# Editing a minibinder against an Acidobacteriaceae GntR regulator

The target was a GntR family transcriptional regulator from Acidobacteriaceae, possibly a single domain of it.

Target sequence: MTHSLNKRKETVAIDCTMDRESFVPLYLQIKSWLLSKIEAGQLSQGDVIPSETQFTSALRVSRGTVRQALFELRLEGYLVRKKGLGTFIGLSDSNMLRDSRC

Starting binder: HKKKKLSKKELAKVIKKAIKLYLKALRAGKKGDEDKQSYYFDKLMDVVDENELDEEEMKIFRIALKIYKALNQ

None of these binders was made or assayed, so every structure and binding effect is a prediction.

## The patch around target Phe71

The first variant, p.Met45Glu with p.Glu55Gln, was predicted to boost binding. Met45, on the binder's second helix, had rested against the target's Phe71. Glutamate kept that contact, reached the target's Arg81 and formed salt bridges with Arg74 and Arg81, a natural match for such a basic patch. On the third helix, Glu55 had held no lasting contact, and Gln55 only grazed the target's Gly77 and Gly90. Charge pairing was the likelier explanation, though neither edit was tried alone. This variant became the parent sequence, the basis for subsequent edits and comparisons.

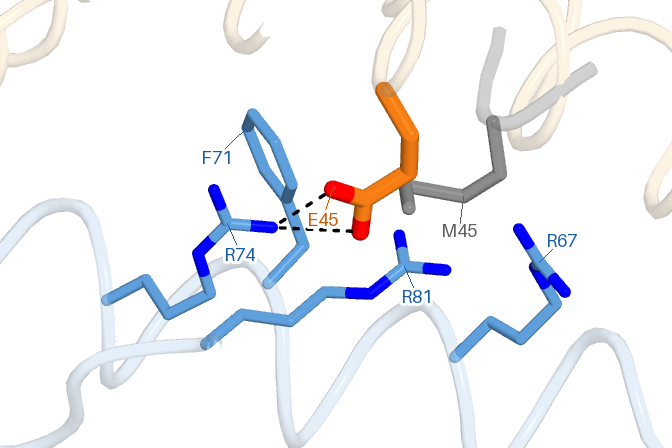
The p.Met45Glu edit with target Arg67, Phe71, Arg74 and Arg81, showing the old side chain in gray, the new one in orange and target residues in blue. Dashes in these pictures mark polar contacts in a single prediction; the text goes by what most predictions agree on, which may be fewer bonds.

Combining p.Leu44Ile and p.Phe61Ile made the binder less likely to bind, by the model. Ile44, on the second helix, still met the target's Phe71. Phe61, on the third, had covered both Phe71 and Leu75 of the target, whereas isoleucine merely brushed Leu75. The binder's Leu26 also lost target Gln68. Thinner hydrophobic coverage may have been the cost, and the parent sequence was kept.

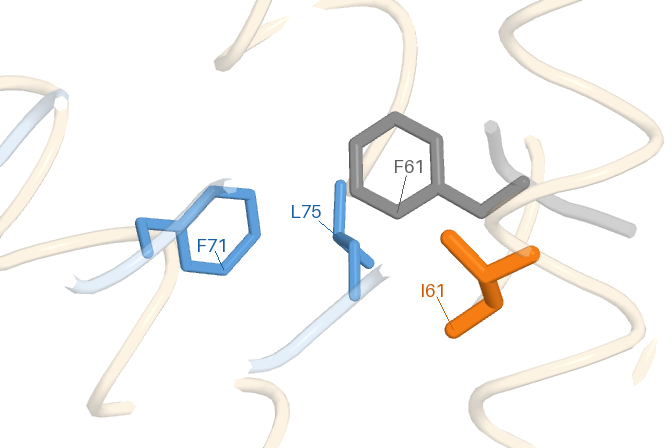
The p.Phe61Ile edit beside target Phe71 and Leu75.

On its own, p.Met58Ile left predicted binding about the same. Flexible Met58, on the third helix, had spanned the target's Phe71, Arg74 and Leu75, while the shorter, branched isoleucine reached only Leu75. The binder's Val48 picked up target Arg74, perhaps compensating. The edit was not carried forward.

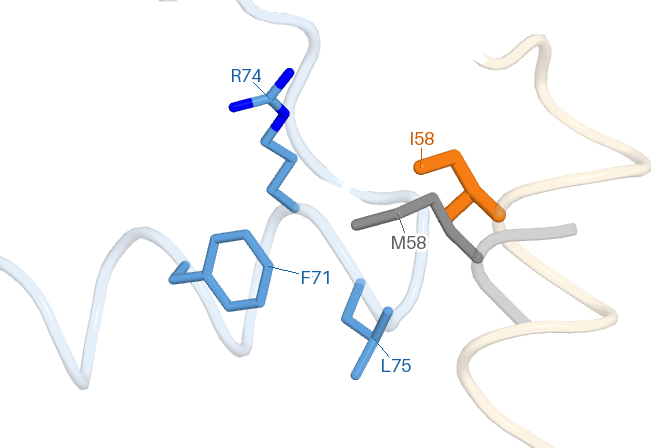
The p.Met58Ile edit with target Phe71, Arg74 and Leu75.

The pair p.Leu44Ala and p.Asp49Glu was predicted to diminish binding. Asp49, on the second helix, had only skimmed the target's Arg81 and Lys83, and the longer glutamate made a salt bridge with Arg81. Ala44 still touched target Phe71, but offered less surface than leucine, and the binder's Glu45 lost its bridge to target Arg74. The new ion pair apparently did not offset these changes, so both edits were dropped.

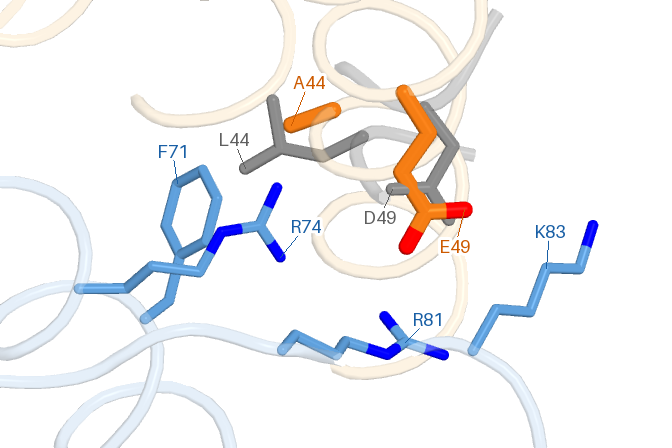
The p.Asp49Glu and p.Leu44Ala edits among target Phe71, Arg74, Arg81 and Lys83.

## Along the target helix from Ser62 to Glu76

With p.Glu34Phe, the binder was about as likely to bind as before, by the model. Both glutamate and phenylalanine lay against the target's Ser62 from the binder's second helix. A small polar loop residue probably offered the ring little to bury, and Glu34 stayed.

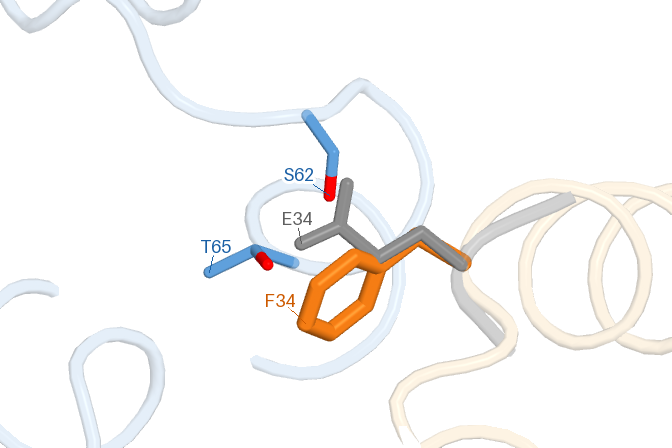
The p.Glu34Phe edit near target Ser62 and Thr65, with the old binder laid onto the new pose.

The edits p.Phe41Gly and p.Arg62Leu together diminished predicted binding. Phe41 had rested on the target's Arg67 and Gln68, but glycine, which has no side chain and tends to destabilize helices, scarcely reached Arg67. On the third helix, Leu62 kept arginine's contacts with target Leu75 and Glu76 but could not form its salt bridge to Glu76. The binder's Leu26 also traded target Gln68 for Tyr27. Either edit could have been responsible, and neither was retained.

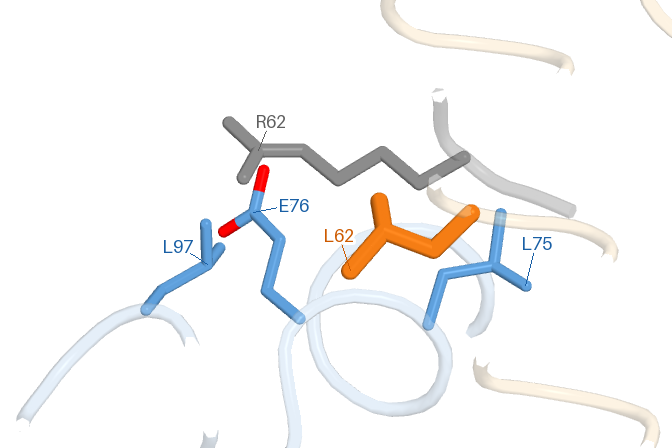
The p.Arg62Leu edit with target Leu75, Glu76 and Leu97.

A variant carrying p.Leu44Ala and p.Phe61Tyr was less likely to bind, by the model. Tyrosine preserved the ring's contacts with target Phe71 and Leu75, while Ala44 now hardly reached Phe71. The binder's Lys69 gained a salt bridge with target Glu72, but its Glu45 again lost target Arg74. That repetition cast suspicion on alanine without clearing the tyrosine hydroxyl, and the parent sequence stood.

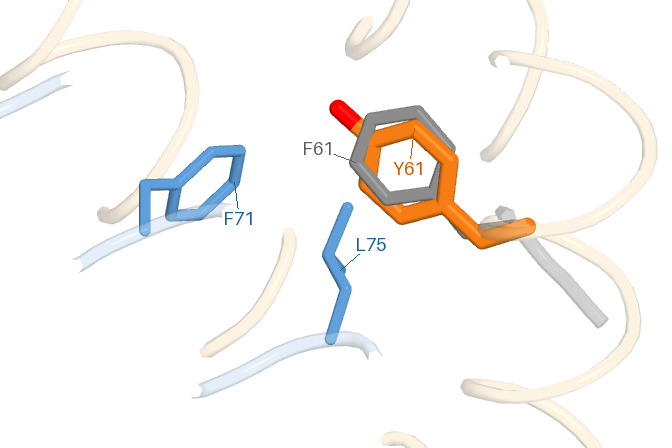
The p.Phe61Tyr edit beside target Phe71 and Leu75.

Pairing p.Ser38Arg with p.Leu44Ala was predicted to diminish binding. Ser38, on the second helix, had sat at the fringe of the target's Arg63 and Arg67, and arginine put a like charge close to both. Ala44 again made only faint contact with target Phe71, and the bridge from binder Glu45 to target Arg74 disappeared, as in every Ala44 variant. New contacts from binder Phe41 to target Gly64 and binder Lys69 to target Glu72 seemingly could not outweigh repulsion and poorer packing. The variant was discarded.

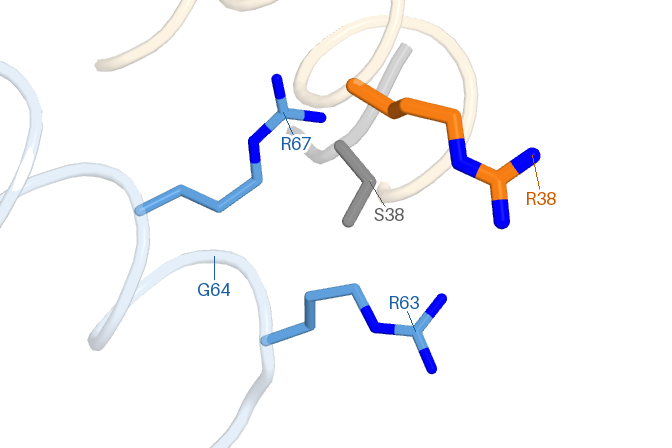
The p.Ser38Arg edit facing target Arg63, Gly64 and Arg67.

The model rated the combination of p.Tyr22Arg and p.Lys59Arg less likely to bind. Tyr22, on the first helix, had lain against the target's Phe71 and Glu72 and hydrogen-bonded to Glu72. Arginine formed a salt bridge with Glu72 but gave up the packing. Position 59, on the third helix, remained peripheral, grazing target Leu75 and losing a faint contact with Asp93. The missing aromatic ring seemed the likelier cause, and neither edit was kept.

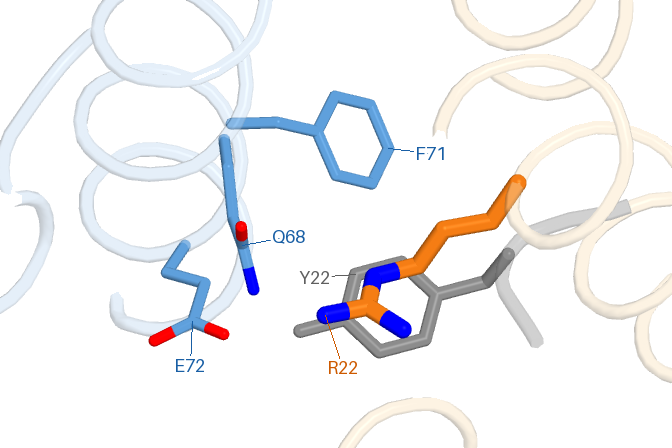
The p.Tyr22Arg edit with target Gln68, Phe71 and Glu72.

The single edit p.Val48Ala was predicted to diminish binding. Valine had touched the target's Phe71 from the second helix, whereas alanine held no stable contact. Although the binder's Glu52 gained a salt bridge with target Lys83, the result suggested that even this small piece of hydrophobic cover mattered. Val48 remained.

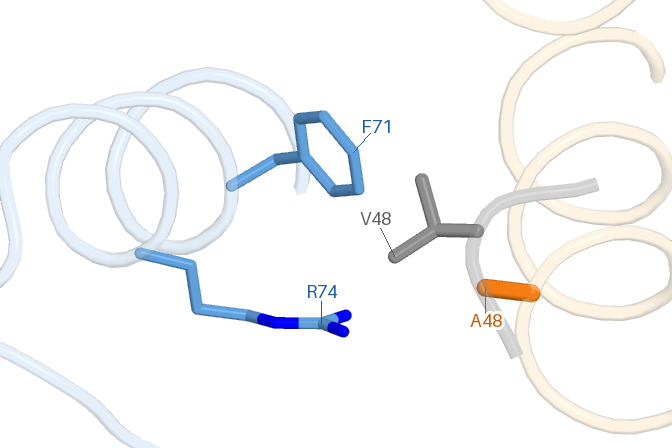
The p.Val48Ala edit near target Phe71 and Arg74.

With p.Tyr22Arg and p.Phe61Lys, the binder was far less likely to bind, by the model. No reliable bound arrangement emerged, so the new contacts could not be read. Both original rings had bordered the target's Phe71, and replacing them with positive charges plausibly dismantled the hydrophobic center of the interface. The parent sequence was unchanged.

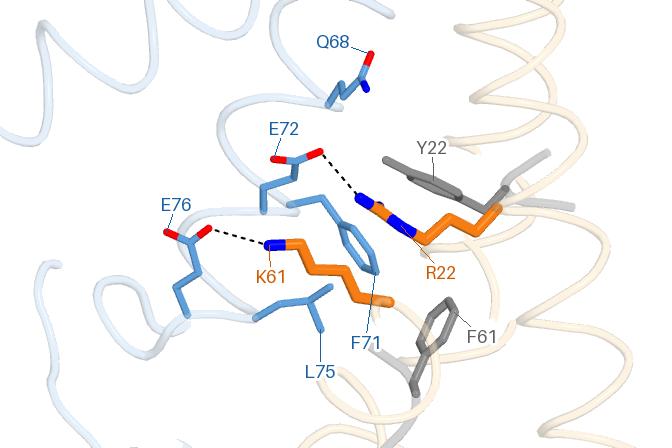
The p.Tyr22Arg and p.Phe61Lys edits with target Gln68, Phe71, Glu72, Leu75 and Glu76.

## The target's arginines and their neighbors

Together, p.Ser38Asp and p.Leu44Thr were predicted to boost binding. Where serine had made only glancing contact, Asp38 leaned on the target's Arg63 and formed salt bridges with Arg63 and Arg67. Thr44 maintained contact with target Phe71. Elsewhere, binder Phe41 gained target Gly64, binder Gln55 hydrogen-bonded to the backbone of target Leu91, and binder Tyr22 lost its hydrogen bond to target Glu72. Complementary charge was a plausible explanation, although the edits were not separated. This variant became the parent sequence.

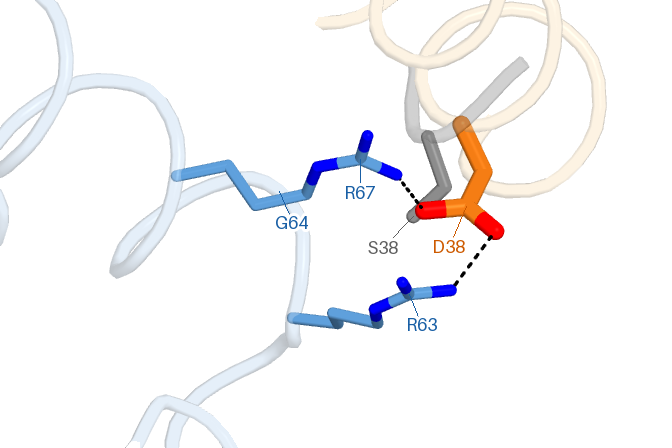
The p.Ser38Asp edit facing target Arg63, Gly64 and Arg67.

Adding p.Gln37Glu made the binder more likely to bind, by the model. Both side chains sat against the target's Gly64 from the second helix. The binder's Met58 gained target Leu75, while its Asp38 stopped leaning on target Arg63 and its Gln55 lost the bond to target Leu91. These contacts did not clearly explain the gain, though extra negative charge may have suited the nearby arginines. Glu37 joined the parent sequence.

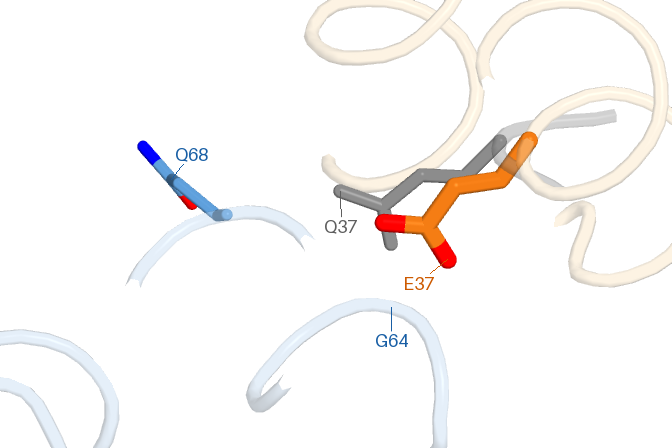
The p.Gln37Glu edit beside target Gly64 and Gln68.

The variant with p.Glu45Arg and p.Met58Arg was predicted to diminish binding sharply, and it yielded no trustworthy complex. In the parent sequence, Glu45 had bridged the target's Arg67 and Arg81 despite lying near the target's Glu52, and Met58 had covered target Phe71, Arg74 and Leu75. The arginines probably brought repulsion to this basic region and disrupted its packing. Both were rejected.

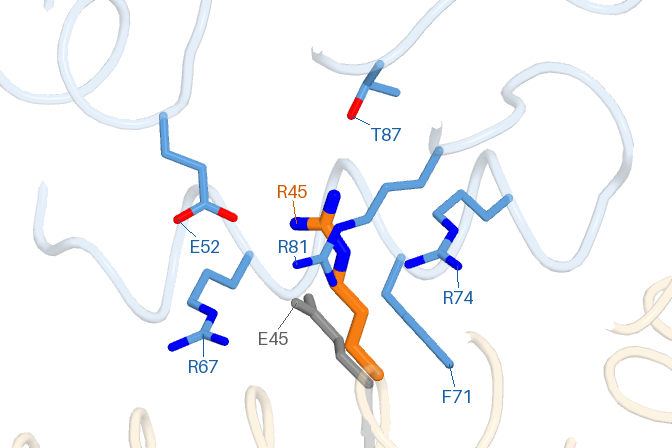
The p.Glu45Arg edit with target Glu52, Arg67, Phe71, Arg74, Arg81 and Thr87, with the variant laid onto the earlier design's pose.

Introducing p.Asp38Asn with p.Phe61Ile left predicted binding essentially level. Asn38 replaced the salt bridges to target Arg63 and Arg67 with a hydrogen bond to Arg67. Ile61 held target Leu75 but lost Phe71, and binder Met58 lost target Phe71 and Arg74. Meanwhile, the binder's Tyr22 and Lys69 gained polar contacts with target Glu72, and its Gln55 shifted from target Val80 to Gly77. Gains and losses may have canceled, so losing the ring at 61 was not always costly overall. Neither edit was adopted from this variant.

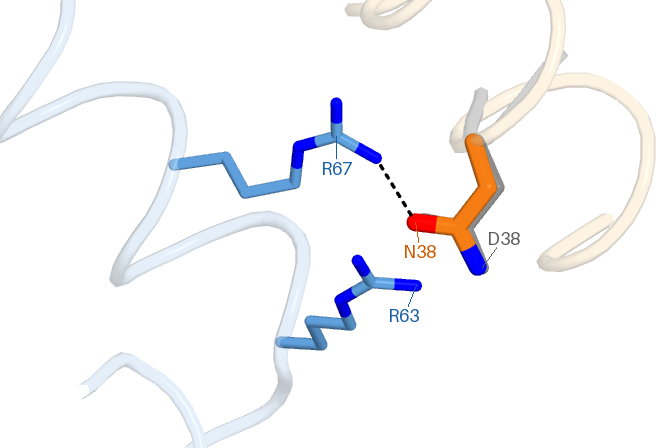
The p.Asp38Asn edit near target Arg63 and Arg67.

The combination of p.Asp38Asn and p.Thr44Leu was predicted to boost binding. Asn38 again traded salt bridges for a hydrogen bond to target Arg67, and binder Tyr22 regained its hydrogen bond to target Glu72. Leucine, like threonine, touched target Phe71, but it is more hydrophobic and better suited to a helix. That may have helped, though the credit could not be divided. Position 38 evidently did not require a negative charge. Both edits entered the parent sequence.

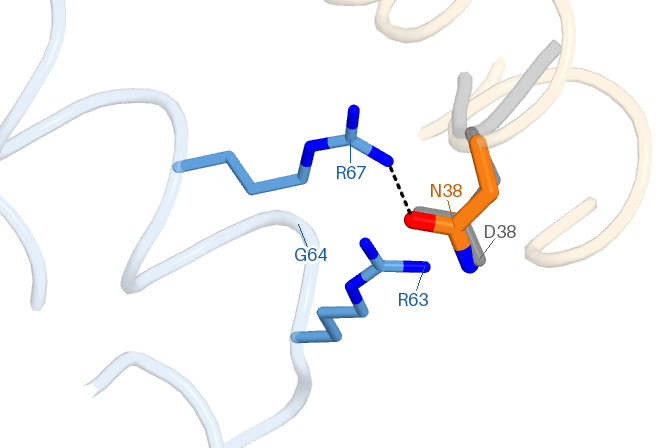
The p.Asp38Asn edit with target Arg63, Gly64 and Arg67.

By the model, p.Asp42Asn with p.Met58Trp left the binder less likely to bind. On the second helix, Asp42's salt bridge to target Arg67 became a neutral hydrogen bond. Tryptophan met the same target residues as methionine, Phe71, Arg74 and Leu75, and binder Asp49 gained a bridge to target Arg74. The lost charge or the bulkier, stiffer ring could have been the cause, and both edits were set aside.

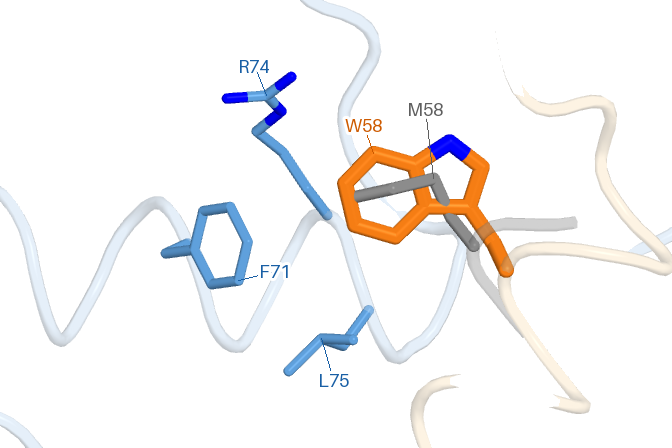
The p.Met58Trp edit with target Phe71, Arg74 and Leu75.

Predicted binding diminished with p.Phe41Tyr and p.Met58Ile. Tyr41 kept the target's Arg67 and Gln68 but lost Gly64, and Ile58 again reached only target Leu75. Binder Asn38 gained contact with target Arg63, while binder Glu45 came close to the like-charged target Glu52. Because p.Met58Ile alone had been neutral, the added hydroxyl was suspect, although that comparison involved an earlier parent sequence. Neither edit was carried forward.

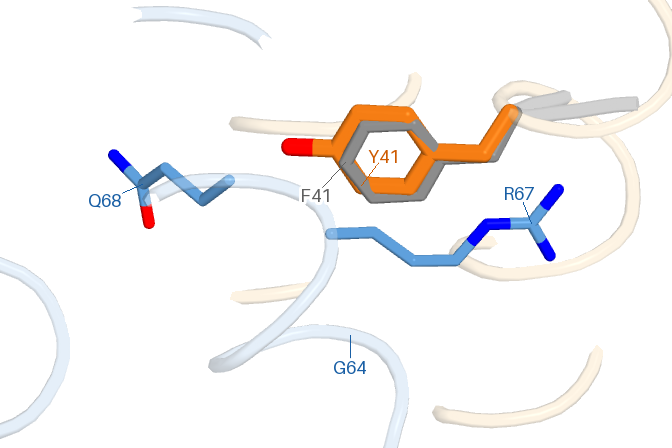
The p.Phe41Tyr edit beside target Gly64, Arg67 and Gln68.

The edits p.Glu45Phe and p.Val48Leu made the binder less likely to bind, by the model. Phe45 lay against the target's Arg67, Phe71 and Arg81 but forfeited glutamate's salt bridges with Arg74 and Arg81. Leu48 touched target Phe71 as valine had, and binder Asn38 gained a backbone hydrogen bond with target Arg67. Added bulk appeared a poor substitute for charge pairing, though leucine may also have contributed. The parent sequence was retained.

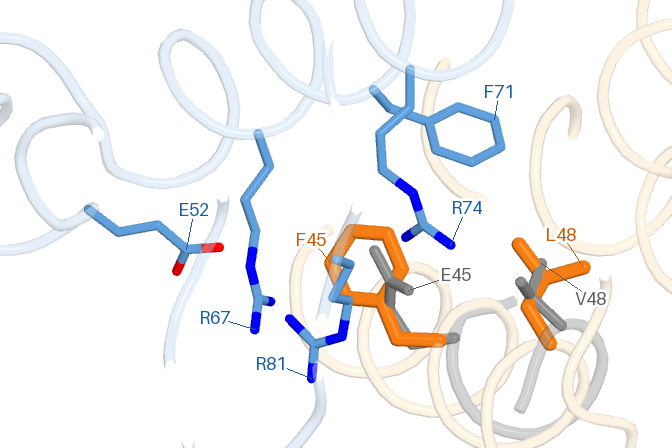
The p.Glu45Phe and p.Val48Leu edits among target Glu52, Arg67, Phe71, Arg74 and Arg81.

## The interface as a whole

The best design came from the variant combining p.Asp38Asn and p.Thr44Leu. It differed from the start by p.Gln37Glu, p.Ser38Asn, p.Met45Glu and p.Glu55Gln. By the model, it was far more likely to bind than the starting binder, and its interface was predicted with confidence.

Final binder: HKKKKLSKKELAKVIKKAIKLYLKALRAGKKGDEDKENYYFDKLEDVVDENELDQEEMKIFRIALKIYKALNQ

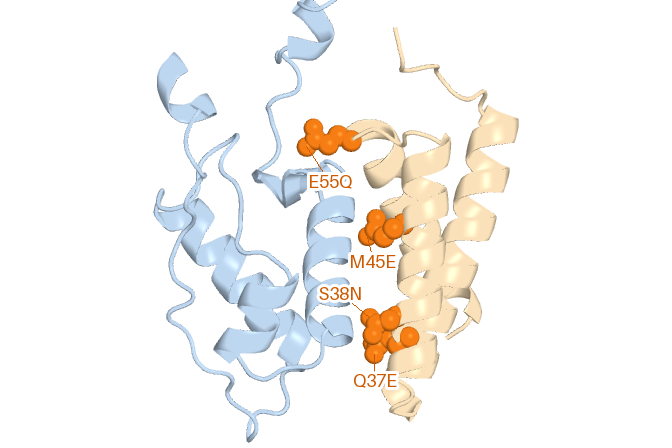
The whole final complex, with the target in pale blue, the binder in pale orange and side chains that differ from the start as orange spheres.

The predictions favored hydrophobic cover over the target's Phe71 and Leu75, supplied by binder Tyr22, Leu44, Val48, Met58 and Phe61. Binder Phe41 extended that cover across target Gly64, Arg67 and Gln68, and binder Arg62 lay over target Leu75 and Glu76.

Around this center, they favored acidic or neutral polar side chains facing the target's arginines. On the binder, that meant Glu45 for target Arg74 and Arg81, Asp42 for Arg67, Asp49 for Arg81, asparagine or aspartate at 38 for Arg67, and Glu37 beside Gly64. Hydrogen bonds from binder Tyr22 to target Glu72 and from binder Gln55 to the backbone of target Gly77 completed the edge.

The predictions argued against alanine at binder positions 44 or 48, glycine at 41, and positive charges at 22, 38, 45, 58 or 61, although most of that evidence came from paired edits. An extra salt bridge or a larger ring was not enough when the packing around target Phe71 or the existing charge pairs suffered.